The starting design is a helical minibinder of 81 residues, and its target is a TadE-like domain-containing protein from Actinoplanes.

Target sequence: MPVLLLIMFGIIDMGRMLQQFIQLTEAAREGARLGALNGSVTDVKTKISGIVGTSVTLTYTTATVCTAGSGIGTDSKIVVQRSYDPITPLIALVQVVGGQNMATITLSATGVMSCVG

Starting design: DEEREEEERKARKRNMKAFLKYAKVFVKAVKKEEKKNKKEVKKALKAAKKYLKKMIKMMRDEGVDEEDIEEFMDLLEELFA

In silico complex, binder last:
Amino acid sequence: MPVLLLIMFGIIDMGRMLQQFIQLTEAAREGARLGALNGSVTDVKTKISGIVGTSVTLTYTTATVCTAGSGIGTDSKIVVQRSYDPITPLIALVQVVGGQNMATITLSATGVMSCVG
Amino acid sequence: DEEREEEERKARKRNMKAFLKYAKVFVKAVKKEEKKNKKEVKKALKAAKKYLKKMIKMMRDEGVDEEDIEEFMDLLEELFA
Repeated sequence: MPVLLLIMFGIIDMGRMLQQFIQLTEAAREGARLGALNGSVTDVKTKISGIVGTSVTLTYTTATVCTAGSGIGTDSKIVVQRSYDPITPLIALVQVVGGQNMATITLSATGVMSCVG
Repeated sequence: DEEREEEERKARKRNMKAFLKYAKVFVKAVKKEEKKNKKEVKKALKAAKKYLKKMIKMMRDEGVDEEDIEEFMDLLEELFA
């Protein structure tokens, strides 16, 4: 692998990974804000997908929204994950260093907002 | 409120663990290539230095734990050594 390409793609991957982590965090916060205002789970998922991109596969481990009966101490909580797809071939990078770390890169975000009560 | 902040902090910590794992592999690969192509590696790293430093600001602005930021800074010191 040419040295320039290794360095260039690795740096781009680190920047993209960090940007996507920040974007997912913002999306989770906005989703939880919408849920705190009694938005539906579907509305929350649509909002988050709109922020991160509709082509991104999202996994929700938690998607709790507030309802009209929600009281003080109740939260809207969104826990969402996405994979980061590196532009550097991970197999090639691992082969250069002689390791066997083939782990998928997963980014996660949690947003929690108090229900309006 | 403290419980909400702790949950968000845990998510940031998991993401930084994944980021630092990738960064460690990257630094190791670059240092291995430096043995073969020292001038090309130094040239490329010099051009990228400002962007790598900008990542530190992005982490601080996001509220990443200083411990994780320090680990990344140590990796950058190794990278530019």

The binder's first two helices lie against a largely hydrophobic target helix, with Phe19, Tyr22 and Phe26 in the middle of the contact. At one end, Arg4, Glu7 and Glu8 form salt bridges with target Asp75, Lys77 and Arg29, respectively. Residues belong to the binder unless marked as the target's.

All structures and effects here come from prediction, and real binding may differ.

## Positions 28 and 33

What happens with K28R+E33D? Predicted binding is essentially unchanged. Both swaps preserve charge, and the new side chains still rest on target Val97 and Val3, respectively.

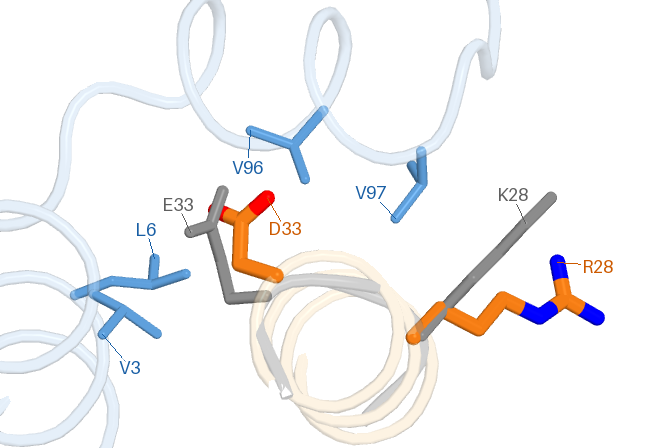
E33D and K28R near target Val3 and Val97, with old side chains in gray, new ones in orange and target residues in blue. Throughout, dashed lines are the polar contacts of just the one model drawn; the discussion ignores those that don't recur across predictions.

## Positions 8, 11, 29 and 33

How does E8N+A11L+A29S+E33N fare? It is predicted to weaken binding sharply. Leu11 adds contact with target Thr110, but neutral Asn8 loses the salt bridge to target Arg29, and Ser29 only grazes target Val96. Either loss could contribute.

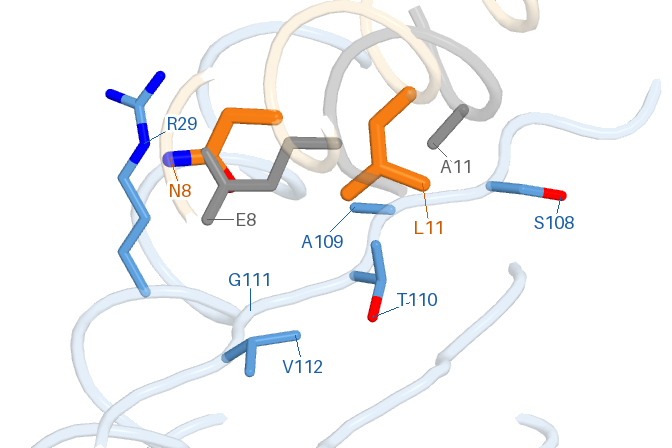
A11L and E8N beside target Arg29, Ala109 and Thr110.

## Positions 8 and 62

Does E8S+E62R help? The predicted effect is negative. Arg62 gains a salt bridge to target Glu26 but leaves target Phe21, while Ser8 gives up the bridge to target Arg29. Both candidates lacking Glu8 do poorly, suggesting its charge matters, though neither isolates it.

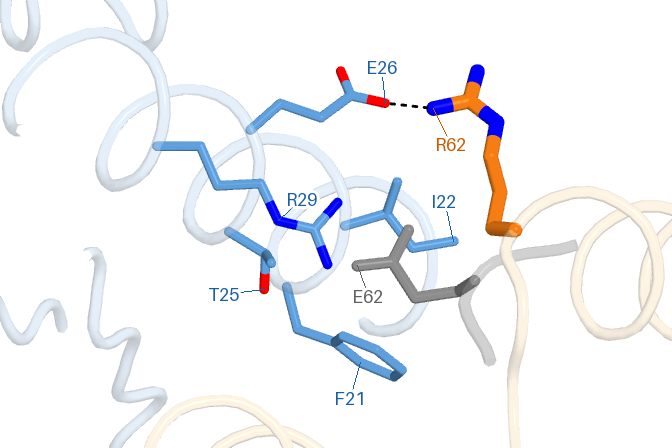
E62R among target Phe21, Ile22 and Glu26.

## Positions 7 and 33

What about E7D+E33D? The model sees no real difference. Despite their shorter reach, Asp7 still pairs with target Lys77 and Asp33 still touches target Val3.

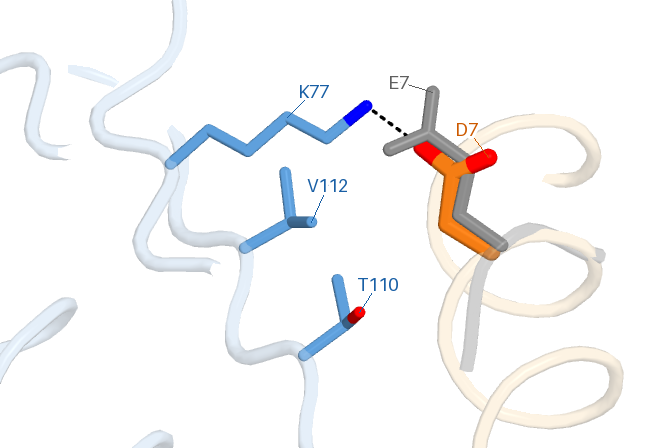
E7D next to target Lys77.

## Positions 19, 32, 44 and 52

Where does F19L+K32I+A44V+L52F lead? Predicted binding stays level. Leu19 keeps target Met14 and Met17, while Val44 and Phe52 add contacts with target Leu4 and Met14. Ile32 trades a hydrogen bond to the target Val96 backbone for contact with target Val97. The extra packing brings no net gain, so the starting design remains the incumbent.

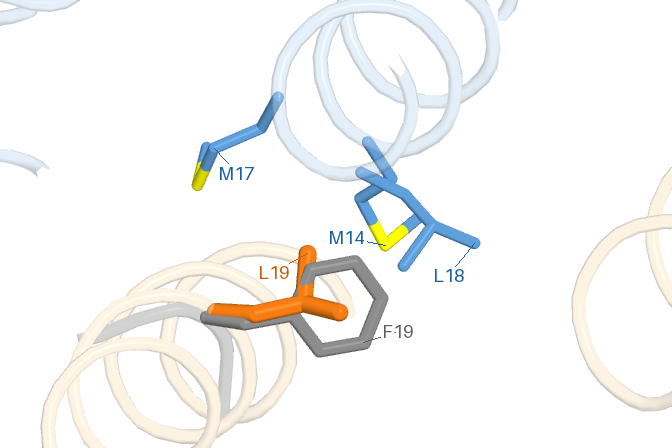
F19L against target Met14, Met17 and Leu18.

## Positions 12 and 14

Does R12K+R14V matter? It is computed to be about neutral. Like the arginine before it, Lys12 lies on target Phe21 with its positive charge near target Arg29. Position 14 had little contact to lose.

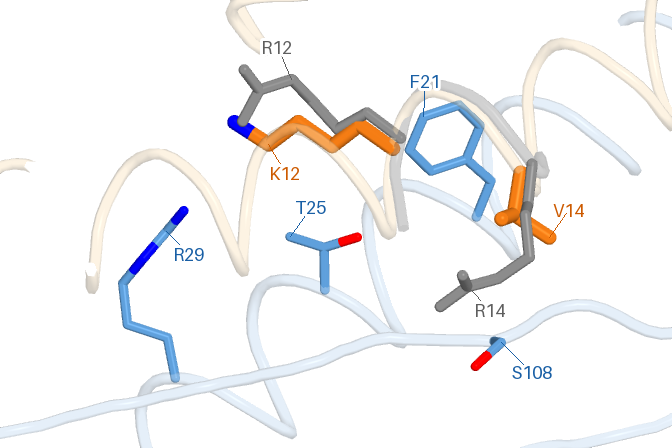
R12K and R14V near target Phe21, Arg29 and Ser108.

## Positions 22 and 29

What does Y22I+A29L do? This candidate is less likely to bind, by the model. Tyr22 packs against target Met14, Met17 and Leu93 while hydrogen bonding to target Asp13 and Thr88. Isoleucine finds some new hydrophobic neighbors but has no hydroxyl for those bonds, a plausible cost. Leu29 and Lys32 also lose touch with target Val96.

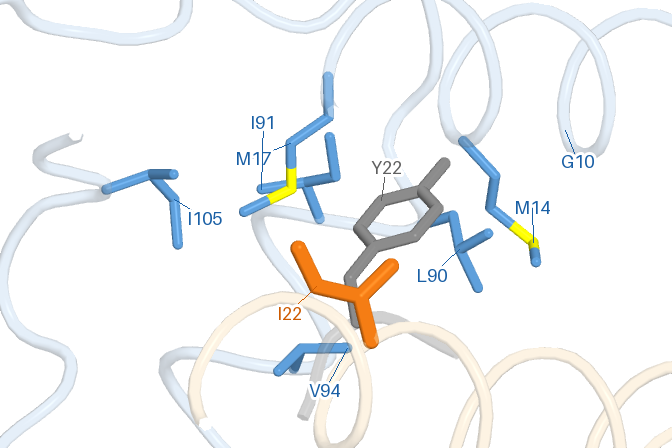
Y22I near target Met17, Ile91 and Ile105.

## Positions 12 and 25

How about R12V+V25Y? There is no clear predicted change. Val12 removes a positive charge near target Arg29 but loses most of the contact with target Phe21. Tyr25 keeps target Val97 and exchanges target Leu93 for Met102. Gains and losses may cancel.

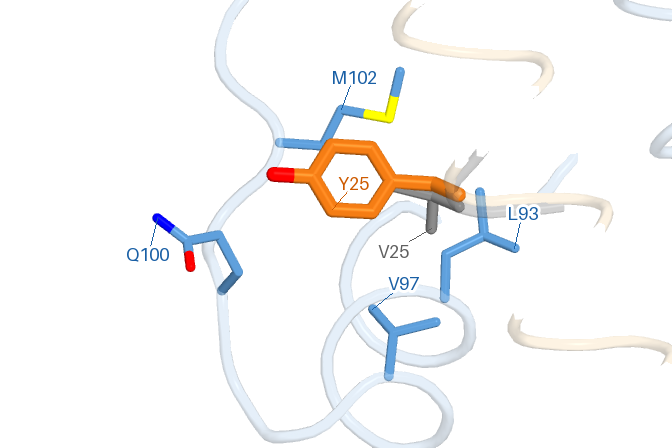
V25Y beside target Leu93, Val97 and Met102.

## Positions 28 and 58

What comes of K28W+M58Y? The pair is predicted to impair binding. Trp28 loses target Val97, Tyr58 keeps target Leu18 but loses target Ile22, and Lys32's hydrogen bond disappears. Rigid rings may fit here less well than flexible chains.

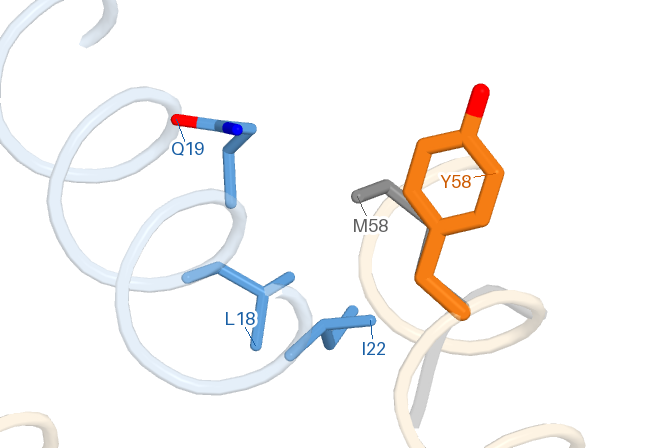
M58Y near target Leu18 and Ile22.

## Positions 16, 29, 40 and 51

Is M16L+A29E+E40V+Y51F an improvement? It is computed to be unfavorable. Positions 16, 40 and 51 keep their contacts, but Glu29 leaves target Val96 for Leu90 and Leu93. A charge among leucines is a likely liability, and Lys28 and Lys32 lose interactions too.

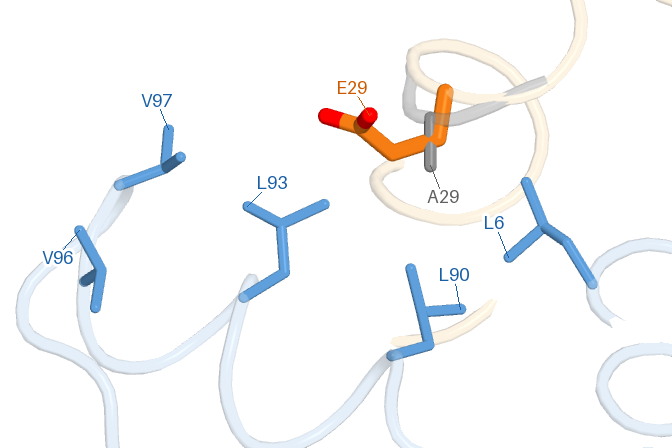
A29E among target Leu90, Leu93 and Val96.

## Positions 4, 15, 44 and 62

What follows from R4A+N15K+A44F+E62S? The predicted effect is strongly negative. Ala4 drops the salt bridge to target Asp75, Phe44 moves from target Ile7 to Met8, and Ser62 leaves target Phe21. Lys15 loses asparagine's snug packing and its hydrogen bond to the target Ser108 backbone, perhaps because it is too long. The blame cannot be pinned on one swap.

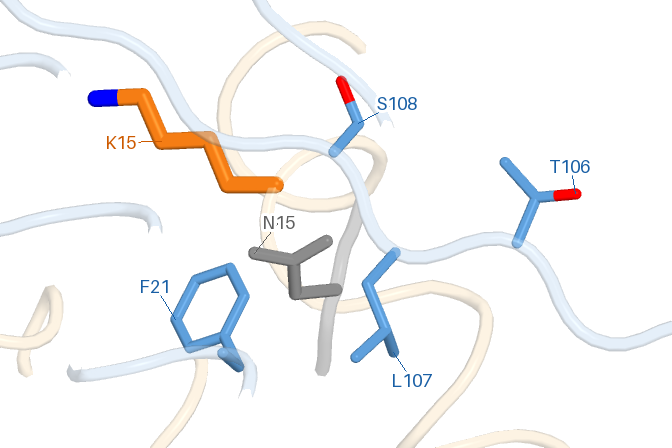
N15K beside target Phe21, Leu107 and Ser108.

## Positions 4, 11, 21 and 26

And R4A+A11S+K21R+F26W? This combination is predicted to strengthen binding and becomes the incumbent. Ser11 keeps target Ala109 and adds hydrogen bonds to target Thr110. Trp26 retains phenylalanine's packing on target Ile7, Gly10, Ile11 and Met14, and its ring NH can supply the new bond to the target Leu6 backbone.

Those bonds may explain the gain, though no swap is tested alone. Arg21 has no lasting contact, and Arg4's salt bridge appears dispensable in this setting.

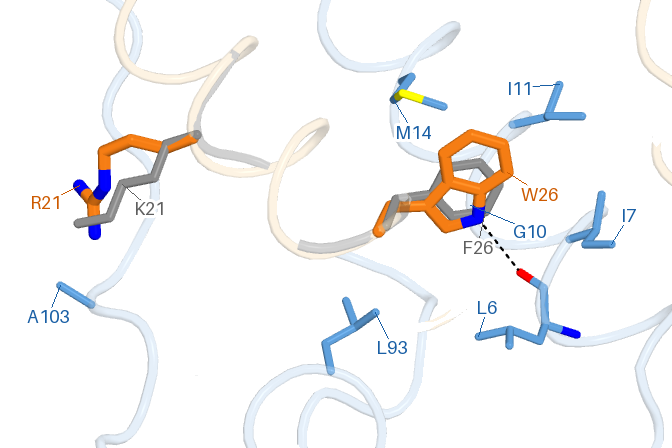
F26W and K21R, with target Leu6, Ile7, Met14 and Ala103.

## Positions 15 and 55

How does N15S+M55I compare with the new incumbent? It is computed to be favorable, and both swaps carry forward. Ser15 keeps asparagine's packing and its bond to the target Ser108 backbone with less bulk. Ile55 holds target Leu18 but gives up target Ile11 and Met14. Elsewhere, Ser11, Met16 and Tyr22 gain contacts and Arg12 no longer sits close to target Arg29, so the benefit may be indirect.

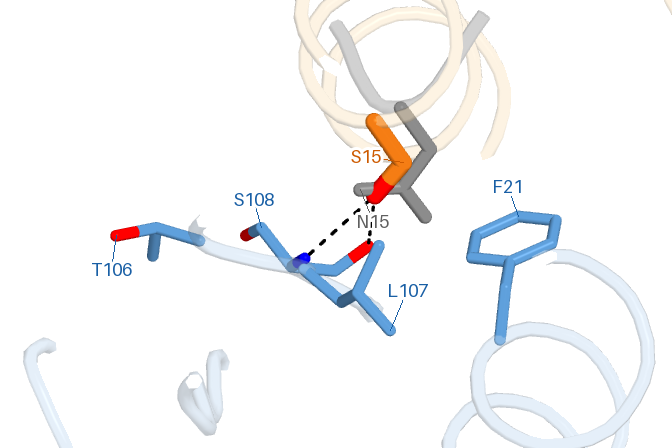
N15S against target Phe21, Leu107 and Ser108.

## Positions 12, 30, 32 and 44

What is the effect of R12H+V30A+K32F+A44S? Binding is predicted to weaken. His12 keeps target Phe21 and Ser44 gains some contact, but Ala30 largely loses valine's packing on target Leu6 and Ile7. Phe32 cannot make lysine's hydrogen bond, though the earlier candidate with Ile32 tolerated that loss, making Ala30 the likelier suspect.

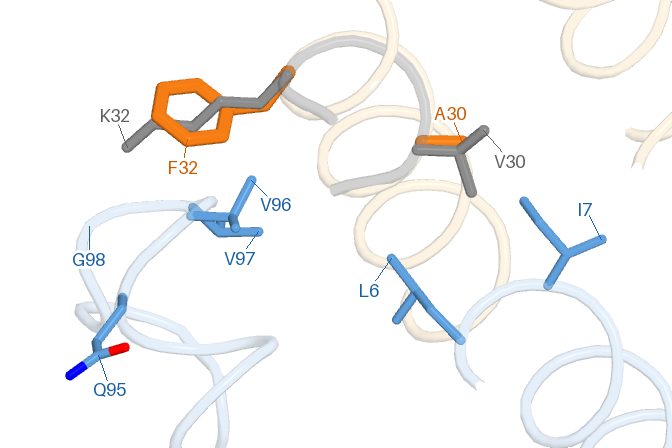
K32F and V30A near target Leu6, Ile7 and Val96.

## Positions 7 and 18

Does E7A+A18N shift anything? Predicted binding holds steady. Ala7 loses the salt bridge to target Lys77, while Asn18 gains a hydrogen bond to the target Thr106 backbone. Either the bridge matters little or the new bond compensates.

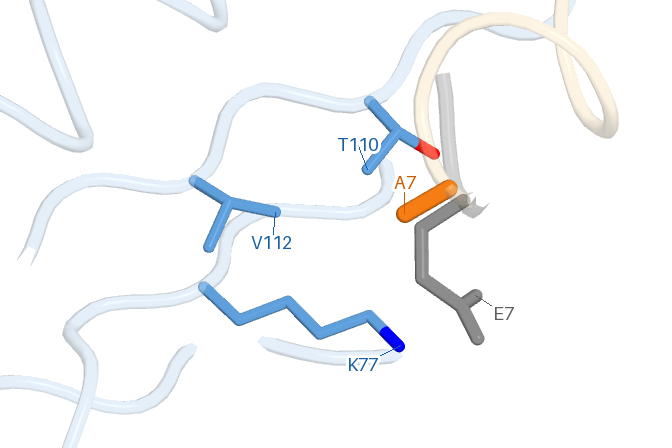
E7A near target Lys77, Thr110 and Val112.

## Positions 14, 25, 41 and 51

What does the model make of R14P+V25T+V41I+Y51H? This candidate is much less likely to bind. The more polar Thr25 keeps target Met102 but loses target Leu93 and Val97. Proline tends to disrupt helices, and Pro14 may explain why Ala4 and Glu7 lose packing. Ile41 and His51 both touch the target.

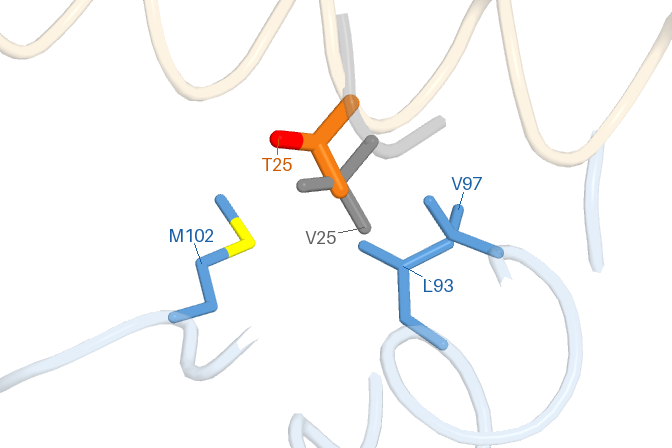
V25T beside target Leu93, Val97 and Met102.

## Positions 1, 29, 55 and 71

How does D1S+A29L+I55F+E71K turn out? The predicted effect is negligible. Ser1 removes a negative charge near target Asp75, and Phe55 extends from target Leu18 to Ile11, Met14 and Gly15. However, Leu29 trades target Leu6 and Val96 for Leu93, and Tyr22 loses its bond to target Thr88. Lys71 stays clear of the interface.

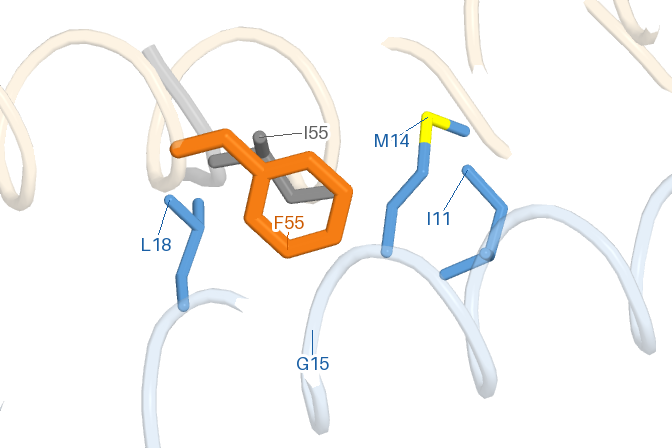
I55F against target Ile11, Met14, Gly15 and Leu18.

## The resulting design

The best design overall carries R4A+A11S+N15S+K21R+F26W+M55I. It is more likely to bind than the starting design, by the model, and its interface is predicted with confidence.

Final design: DEEAEEEERKSRKRSMKAFLRYAKVWVKAVKKEEKKNKKEVKKALKAAKKYLKKIIKMMRDEGVDEEDIEEFMDLLEELFA

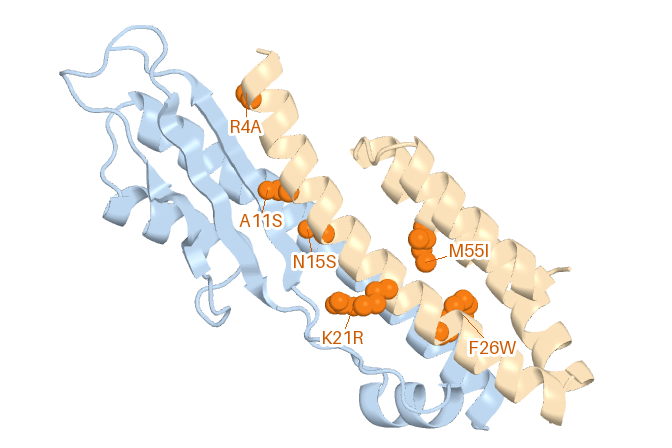
The whole complex, with the target in pale blue, the binder in pale orange and side chains changed from the start as orange spheres.

## What this target wants

The predictions favor a hydrophobic center with well-placed hydrogen bonds. Trp26 and Tyr22 supply both, covering target Met14 and its neighbors while bonding to target Leu6, Asp13 and Thr88. Nonpolar side chains at 19, 25, 30 and 55 complete the packing, with some freedom of size at 19, 25 and 55.

Along the target strand from Ser108 to Thr110, the model prefers small hydrogen-bonding residues, namely serines at 11 and 15. Glu8, facing target Arg29, looks worth keeping, whereas the salt bridges from 4 and 7 appear negotiable.

The predictions argue against long side chains at 11 and 15, polar ones at 25 and 29, large rings at 28 and 58, alanine at 30, and proline within the first helix. All of these were tried alongside other swaps, so each warning is an inference.